# Side-chain changes in a minibinder against a response regulator

The target is a response regulator from Sphingomonadales.

Target sequence: MHALIIEDEFLTAQLIEDRLRDLGFTSFSFAEDEDGAVAAARARYPDLITSDVQLASGCGIDAVQRICDENPTPFLYITGTAVMVQERCPRAVIVQKPFGMADLRAAVREVSKTAE

Starting minibinder: SEKELKKRILRKKYKKEKRKYKKFLRWKKSGKYKKMTEEEFFKELKEGHGIPKEYVENFSDLYKDTGSKETVLRIIQRAYERFLREARRRLRQ

Co-folded model of the target and the binder:
């Protein structure tokens, strides 16, 4: 399974990759901004998207919407600003930073159930 | 131009993170972390190596899950290596 990680802090991105490897993901793309995320998804469609909300350039919610408009894909947010997501995407699955493995595992399972 | 400004910002970040990475690697290779308590280890990552507080909290959770300082250090090293490799590629374009 291939995951797209949208995160502009490189230490966080690497931590998310490591945690997703424990969940069975074997291949990863990384993006730091909205345009990079769309380009990475087009280059290789992911089986899962994880996204921060506030990016150095752009918004993770907009990035996910642009990607999913082209190819509906399971997604979740990993963020410290969950309230912003809840206002725009009330049914979105959110992992609040700082996060543990149990929270991430549950979120991935949740978004994968809706894709089934 | 906006492209030149972005490159200048990236070059400054590259130089800063490269220096931090070299210091981190020397410390890791010294093995001094092996005898530290959990508290001493994460304090050193935060204060001695500039790992942001929010990362220290996530890595502390990882350490509690795995029992392995080496796992924490490997993730940090991979993160630096990816960032520096990507920055070099973008600065040469």
């Amino acid at each position: 399974m291939h995951a797209l990680i949208i995160e502009d802090e490189f230490l966080t991105a690497q931590l998310i990759e490591d945690r997703l490897r424990d969940l069975g993901f074997t291949s990863f793309s990384f993006a730091e901004d909205e345009d990079g995320a769309v380009a990475a998804a087009r280059a290789r469609y992911p089986d899962l998207i994880t996204s921060d909300v506030q990016l150095a350039s752009g918004c993770g919610i907009d990035a996910v919407q642009r990607i999913c408009d082209e190819n509906p894909t399971p997604f979740l947010y990993i963020t410290g600003t969950a309230v912003m997501v809840q206002e725009r995407c009330p049914r979105a699955v959110i992992v609040q930073k700082p996060f543990g493995m149990a929270d991430l595992r549950a979120a991935v399972r949740e978004v994968s159930k809706t894709a089934e | 131009s906006e492209k030149e400004l972005k490159k200048r910002i990236l070059r400054k970040k590259y130089k800063k993170e490269k220096r931090k990475y070299k210091k981190f690697l020397r410390w890791k290779k010294s093995g001094k972390y092996k005898k530290m308590t959990e508290e001493e280890f994460f304090k050193e990552l935060k204060e001695g190596h500039g790992i942001p507080k929010e990362y220290v909290e996530n890595f502390s959770d990882l350490y509690k899950d795995t029992g392995s300082k080496e796992t924490v250090l490997r993730i940090i090293q991979r993160a630096y290596e990816r960032f520096l490799r990507e920055a070099r590629r973008r600065l040469r374009q």

All structures here are predictions, and every binding outcome is inferred from them rather than measured.

## Helix 3 and Arg82 of the binder

Trial 1 makes Lys13Leu/Asp65Gly in the binder, where Lys13 rests on target Phe10 and Asp65 forms a salt bridge with target Arg19. Predicted binding is much weaker, so the starting design remains the current lead. No reliable complex emerges to explain why, though glycine may loosen helix 3.

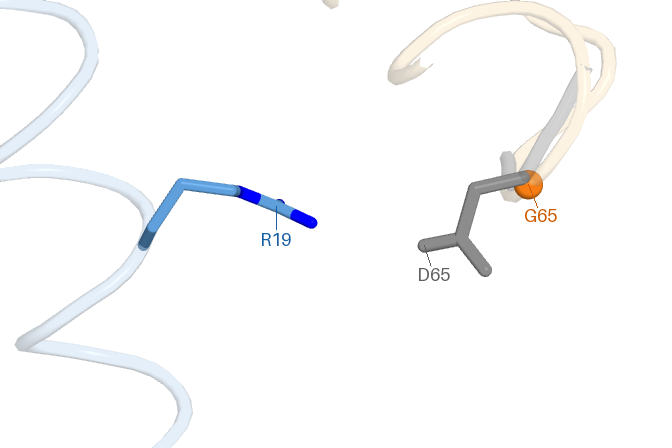
Asp65Gly, overlaid on the earlier pose, is shown with the old side chain gray, the new residue orange and target Arg19 blue. Here and below, any dashes link polar atoms that lie close in one sampled model; some don't hold up in repeat predictions, and the text doesn't count them.

Trial 2, Asp61Phe/Arg82Tyr, replaces an aspartate that grazes target Phe99 and an arginine that engages target Gln14, Glu17 and Phe30. The pair is computed to be unfavorable. Phe61 reaches target Pro98 and Phe99, but Tyr82 loses the hydrogen bond to Gln14 and the salt bridge to Glu17, which may cost more.

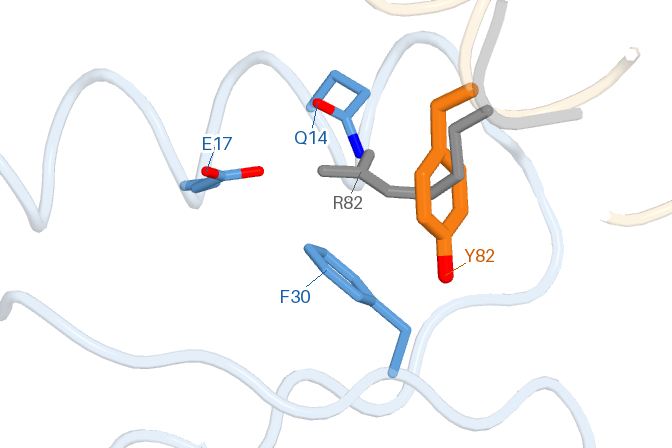
Arg82Tyr is shown with target Gln14, Glu17 and Phe30.

Trial 3 changes that same aspartate alone, with Asp61Lys. The result is a predicted gain, and this variant becomes the current lead. Lys61 lies against target Pro98 and Phe99, while binder Asp65 trades its salt bridge for a hydrogen bond to the backbone of target Met101. Either the added packing or the removal of negative charge could be responsible.

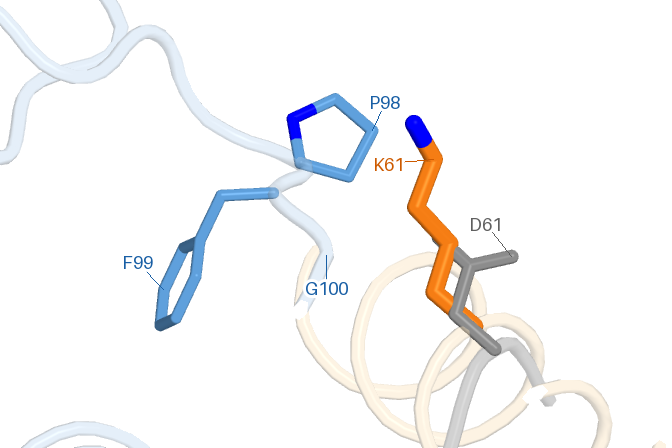
Asp61Lys appears beside target Pro98, Phe99 and Gly100.

In trial 4, Thr66Trp/Arg82Ile alters a threonine with no steady partner and the arginine touching target Gln14 and Phe30. The predicted loss is large. Trp66 reaches target Leu15 and Arg19, but Ile82 hardly meets the target, and binder Ile75, Ile76 and Arg78 lose contacts, suggesting that helix 4 sits less well.

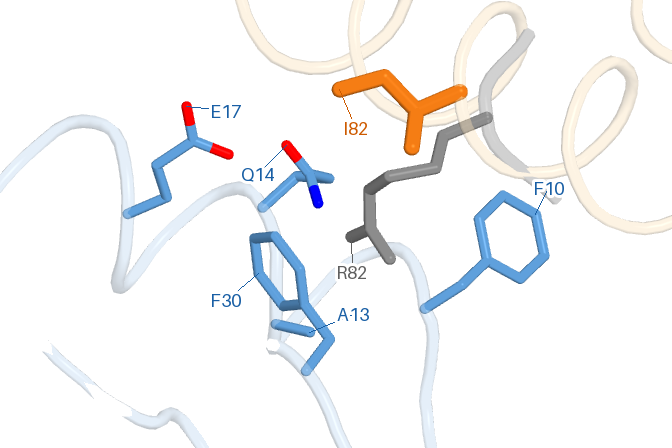
Arg82Ile is drawn with target Gln14, Glu17 and Phe30.

Trial 5, Lys61Ala, trims the side chain lying on target Pro98 and Phe99. Predicted binding is essentially unchanged, and Lys61 stays. Alanine only brushes Phe99, so the earlier gain probably owes more to removing aspartate than to lysine's packing.

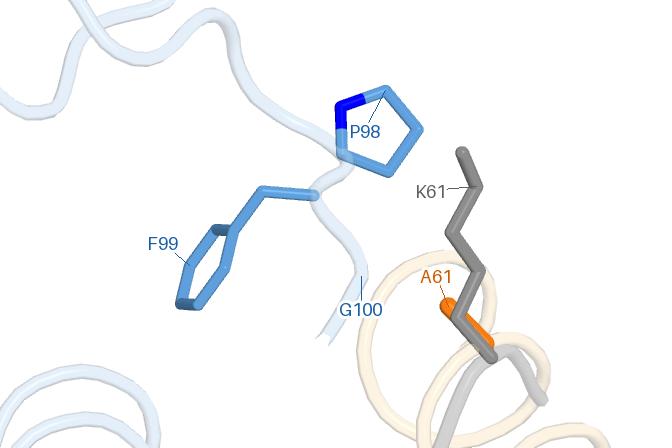
Lys61Ala is shown with target Pro98, Phe99 and Gly100.

## Around target Phe10 and Leu11

Trial 6, Lys61Met/Phe83Leu, changes that lysine along with a ring contacting target Phe10. This is a much poorer predicted binder. Both new residues keep the old partners, but binder Glu17 and Tyr80 lose Phe10, and binder Arg90 loses its salt bridge to target Glu32. Since position 61 tolerates alanine, Leu83 is the likelier cause.

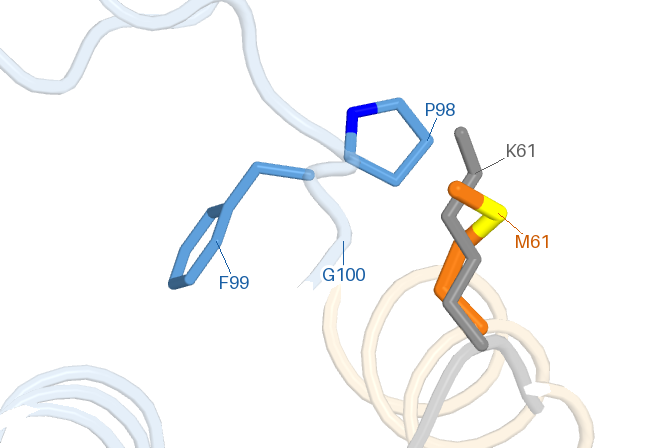
Lys61Met appears with target Pro98, Phe99 and Gly100.

Trial 7 makes Glu17Asp/Ile75Thr, where binder Glu17 touches target Phe10 and Ile75 lies across target Gln14, Leu15 and Asp18. The pair is expected to reduce affinity sharply, and no dependable pose is found. A shorter acid and a more polar residue at 75 may both sacrifice nonpolar contact.

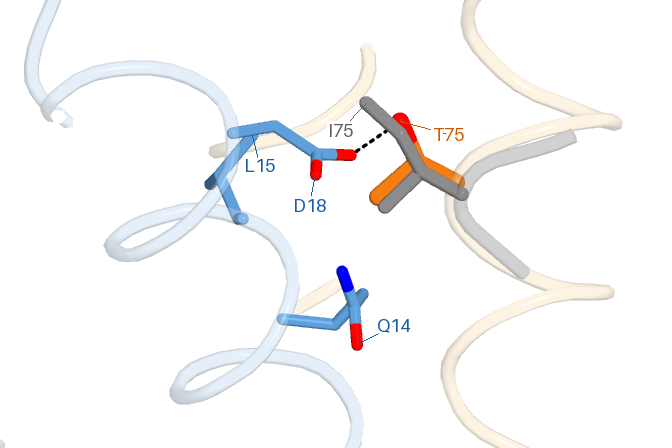
Ile75Thr is drawn with target Gln14, Leu15 and Asp18.

Trial 8, Glu17Met/Ile51Val, alters the same glutamate and a loop isoleucine resting on target Leu11. Predicted binding is weaker. Val51 still reaches Leu11, whereas Met17 only skims target Phe10, so poorer coverage of that ring may contribute.

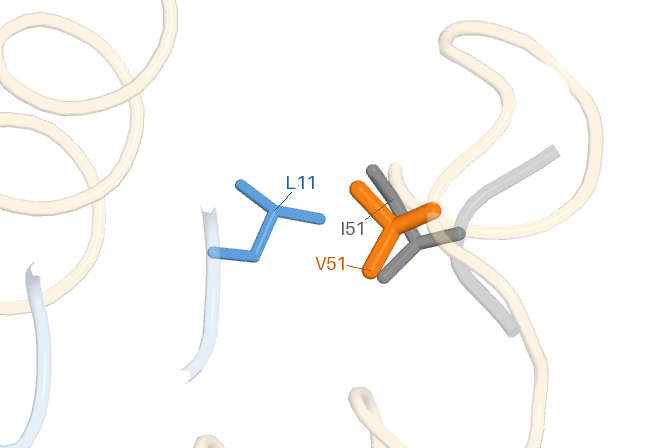
Ile51Val is shown beside target Leu11.

In trial 9, Ile75Val/Arg82Phe changes two helix 4 residues that both touch target Gln14. A large predicted loss follows, with no trustworthy pose. Phenylalanine cannot supply arginine's polar contacts, a possible cause in keeping with the other replacements at 82.

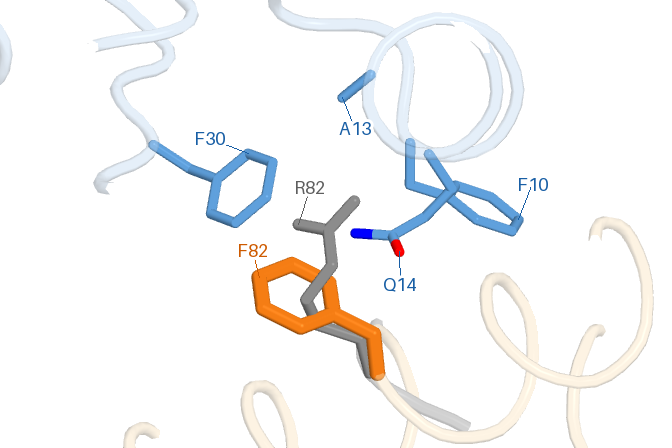
Arg82Phe appears with target Phe10, Gln14 and Phe30.

Trial 10 is Leu62Tyr/Phe83Tyr, at residues contacting target Arg19 and Phe10, respectively. It is computed to be strongly unfavorable. Tyr83 keeps Phe10, but Tyr62 finds no steady partner, the binder shifts, and its Tyr55 and Phe59 lose target Glu9 and Leu15. The added bulk may not fit the original arrangement.

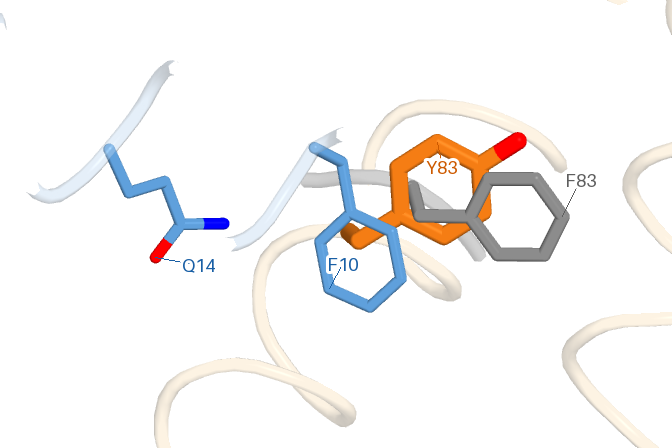
Phe83Tyr is drawn with target Phe10 and Gln14.

## Binder helix 4 along target Gln14 and Asp18

Trial 11 makes Arg78Leu/Ala79Gly, where Arg78 leans on target Gln14 and Ala79 sits against target Phe10, Leu11 and Gln14. Predicted binding is stronger, and both mutations join the current lead. Leu78 keeps Gln14, Gly79 makes little contact, and target Leu11 now meets binder Phe59 instead of Ile76. Removing a methyl group may let the helices settle differently, though the contacts give no clear explanation.

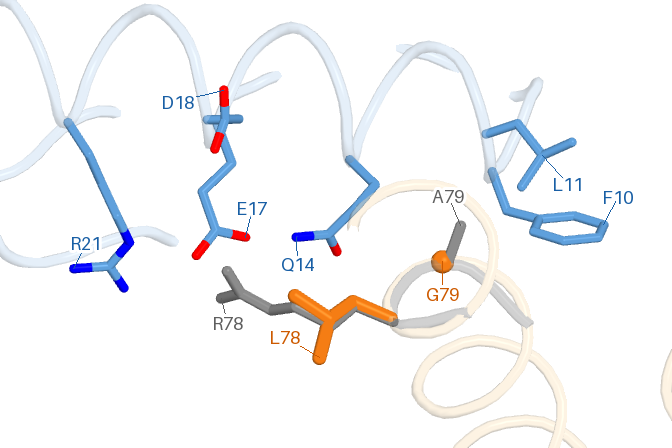
Arg78Leu/Ala79Gly is shown with target Phe10, Leu11, Gln14 and Asp18.

Trial 12, Tyr80Phe/Phe83Val, alters two rings that meet target Phe10. The variant is a far poorer predicted binder and cannot be placed reliably. Valine offers less surface and suits helices poorly, although the lost tyrosine hydroxyl could also matter.

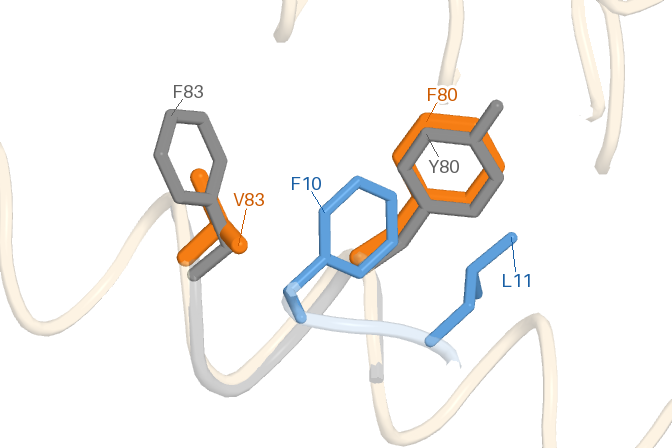
Tyr80Phe/Phe83Val appears beside target Phe10 and Leu11.

In trial 13, Thr71Lys/Ile75Val replaces a threonine without a steady contact and the isoleucine over target Gln14, Leu15 and Asp18. The pair is expected to enhance affinity and is carried forward. Lys71 forms a salt bridge with Asp18, plausibly outweighing repulsion from nearby target Arg19. Val75 keeps isoleucine's partners, which points to Arg82Phe as the likelier problem in trial 9.

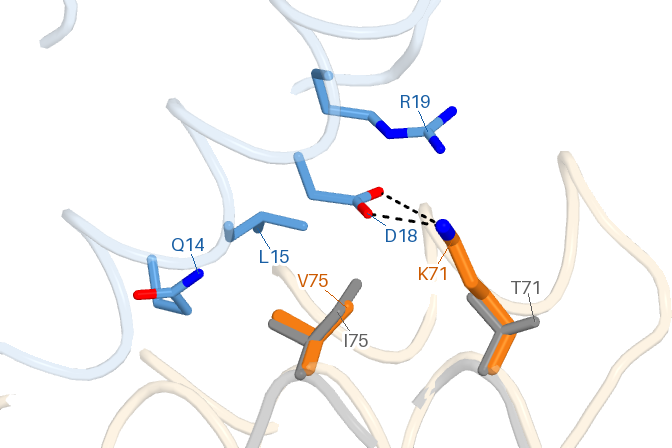
Thr71Lys/Ile75Val is drawn with target Gln14, Leu15, Asp18 and Arg19.

Trial 14 makes Asn58Trp/Gly79Phe. Asn58 touches target Leu15, Pro98 and Phe99 and hydrogen-bonds to the Phe99 backbone, while Gly79 skims target Phe10, Leu11 and Gln14. Predicted binding is far weaker, with no credible pose. Large rings probably crowd one or both sites, and the hydrogen bond may be lost too.

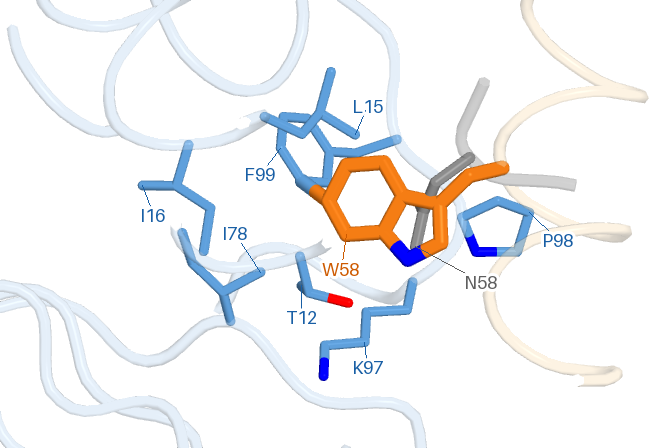
Asn58Trp is shown with target Leu15, Lys97, Pro98 and Phe99.

Trial 15, Leu78Arg, restores arginine where leucine rests on target Gln14. The change is computed to be about neutral, so Leu78 stays. Arg78 gains a salt bridge to target Glu17 but approaches target Arg21, and these effects may cancel. This suggests that Gly79 supplied the gain in trial 11.

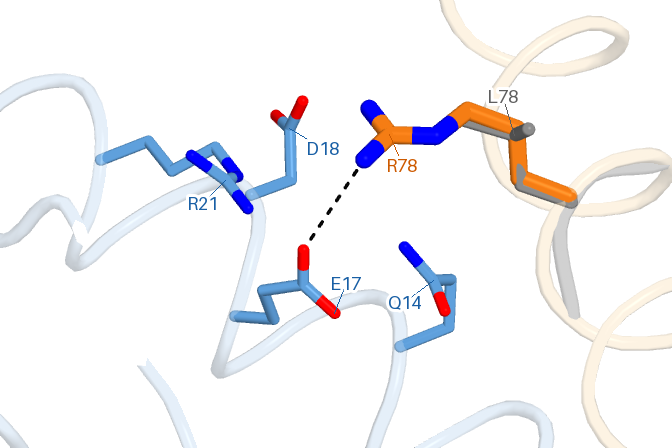
Leu78Arg appears with target Gln14, Glu17, Asp18 and Arg21.

## Binder helix 3 and the target's hydrophobic patch

Trial 16 is Glu57Val/Leu62Ile, where Glu57 contacts target Pro98 and Leu62 contacts target Leu15 and Arg19. It brings a predicted loss. Val57 keeps Pro98, but Ile62 loses Arg19, and binder Lys61 and Asp65 let go of target Pro98 and Met101. Two beta-branched residues may disturb helix 3.

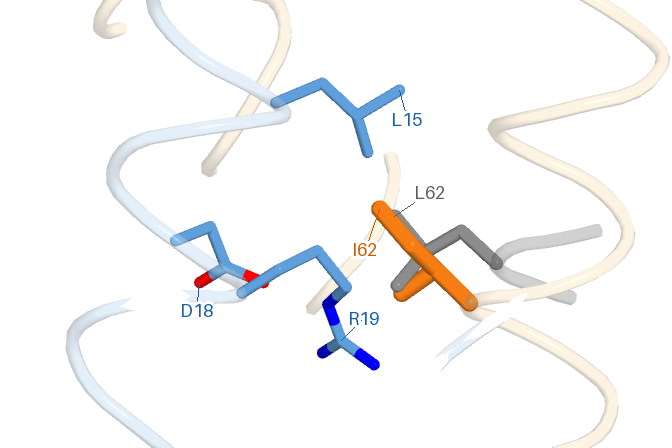
Leu62Ile is drawn with target Leu15, Asp18 and Arg19.

Trial 17 makes Tyr55Ala/Phe59Tyr. Tyr55 hydrogen-bonds to target Glu9 and touches target Leu11, while Phe59 covers Leu11 and Leu15. This better predicted binder becomes the current lead. Ala55 makes little contact, but Tyr59 keeps both leucines and adds a hydrogen bond to the Leu11 backbone, and binder Pro52 reaches Glu9. The new bond or the freed space could help, despite binder Glu54 nearing target Glu7 and Asp52.

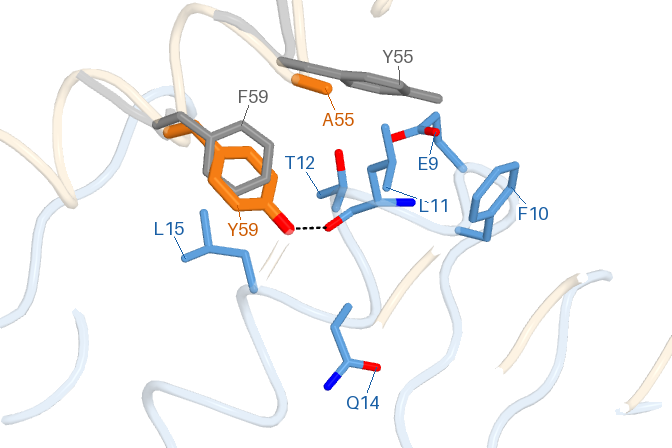
Tyr55Ala/Phe59Tyr is shown with target Glu9, Leu11, Thr12 and Leu15.

Trial 18, Tyr59Leu/Lys71Gln, replaces that new tyrosine and the lysine paired with target Asp18. Predicted binding holds about level, and the current lead stands. Leu59 only grazes target Leu15, but binder Asn58 and Val75 regain it, while Gln71 hydrogen-bonds to Asp18 without repelling target Arg19. With such compensation, neither the tyrosine's hydrogen bond nor the lysine's charge appears essential.

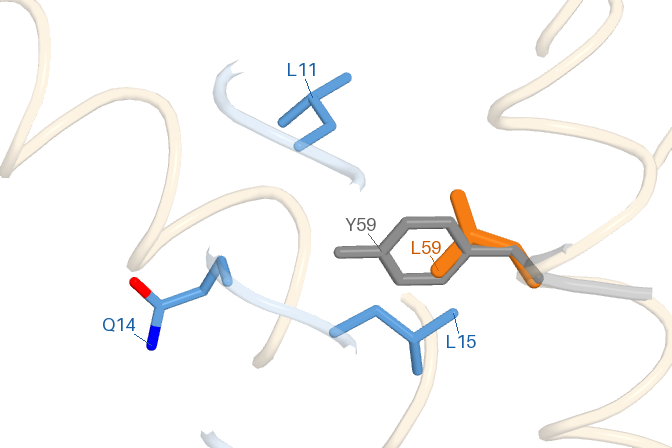
Tyr59Leu appears with target Leu11, Gln14 and Leu15.

In trial 19, Glu17Tyr/Phe83Met changes two binder residues touching target Phe10. Expected affinity is about the same, and neither mutation is kept. Both new side chains reach Phe10, although binder Tyr80 and Arg90 lose target Leu11 and Glu32. Flexible methionine may stand in for the ring, at least alongside Tyr17.

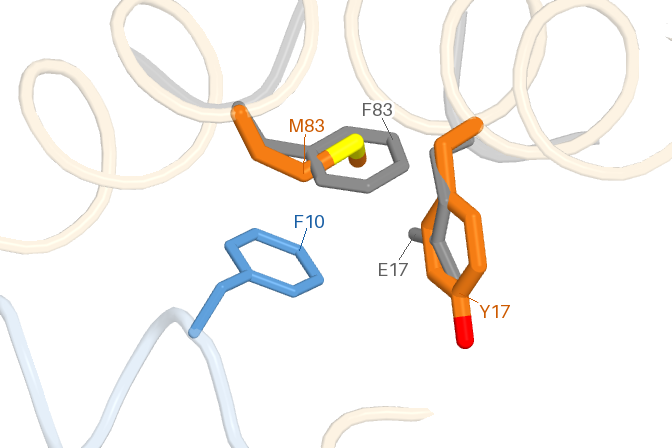
Glu17Tyr/Phe83Met is drawn beside target Phe10.

## The whole interface

The best design is the one from trial 17, a far better predicted binder than the start, carrying Tyr55Ala/Phe59Tyr/Asp61Lys/Thr71Lys/Ile75Val/Arg78Leu/Ala79Gly.

Final sequence: SEKELKKRILRKKYKKEKRKYKKFLRWKKSGKYKKMTEEEFFKELKEGHGIPKEAVENYSKLYKDTGSKEKVLRVIQLGYERFLREARRRLRQ

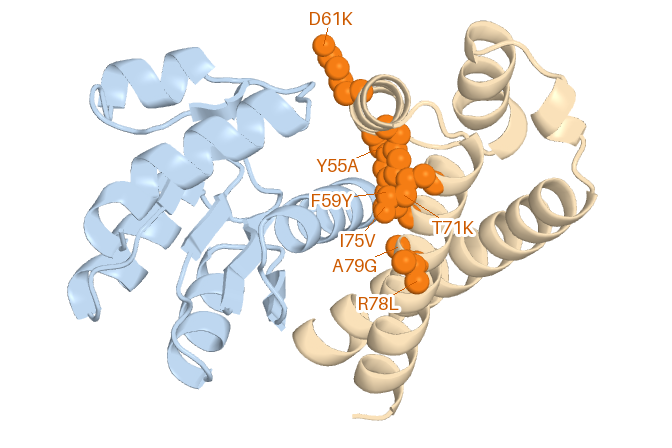
The final complex shows the target in pale blue and the binder in pale orange, with side chains that differ from the start as orange spheres.

The predictions favor a binder that covers target Phe10, Leu11 and Leu15 with nonpolar surface. Binder Lys13, Glu17, Tyr80 and Phe83 surround the phenylalanine, while Ile51, Tyr59 and Leu62 cover the leucines. Position 83 suits phenylalanine, or methionine alongside Tyr17. Small residues suit 79 and, alongside Tyr59, 55, and valine suffices at 75.

Around this patch, the favored designs keep polar anchors: binder Arg82 at target Gln14 and Glu17, a lysine or glutamine at 71 facing target Asp18, and binder Asn58 and Asp65 on the target backbone at Phe99 and Met101. Lysine or alanine is preferred to aspartate at binder position 61.

The predictions argue against replacing binder Arg82, putting large rings at 58, 62 or 79, placing leucine, valine or tyrosine at 83, or adding glycine or beta-branched residues at the helix 3 sites tested. These cautions all come from paired mutations, so each residue's share remains uncertain.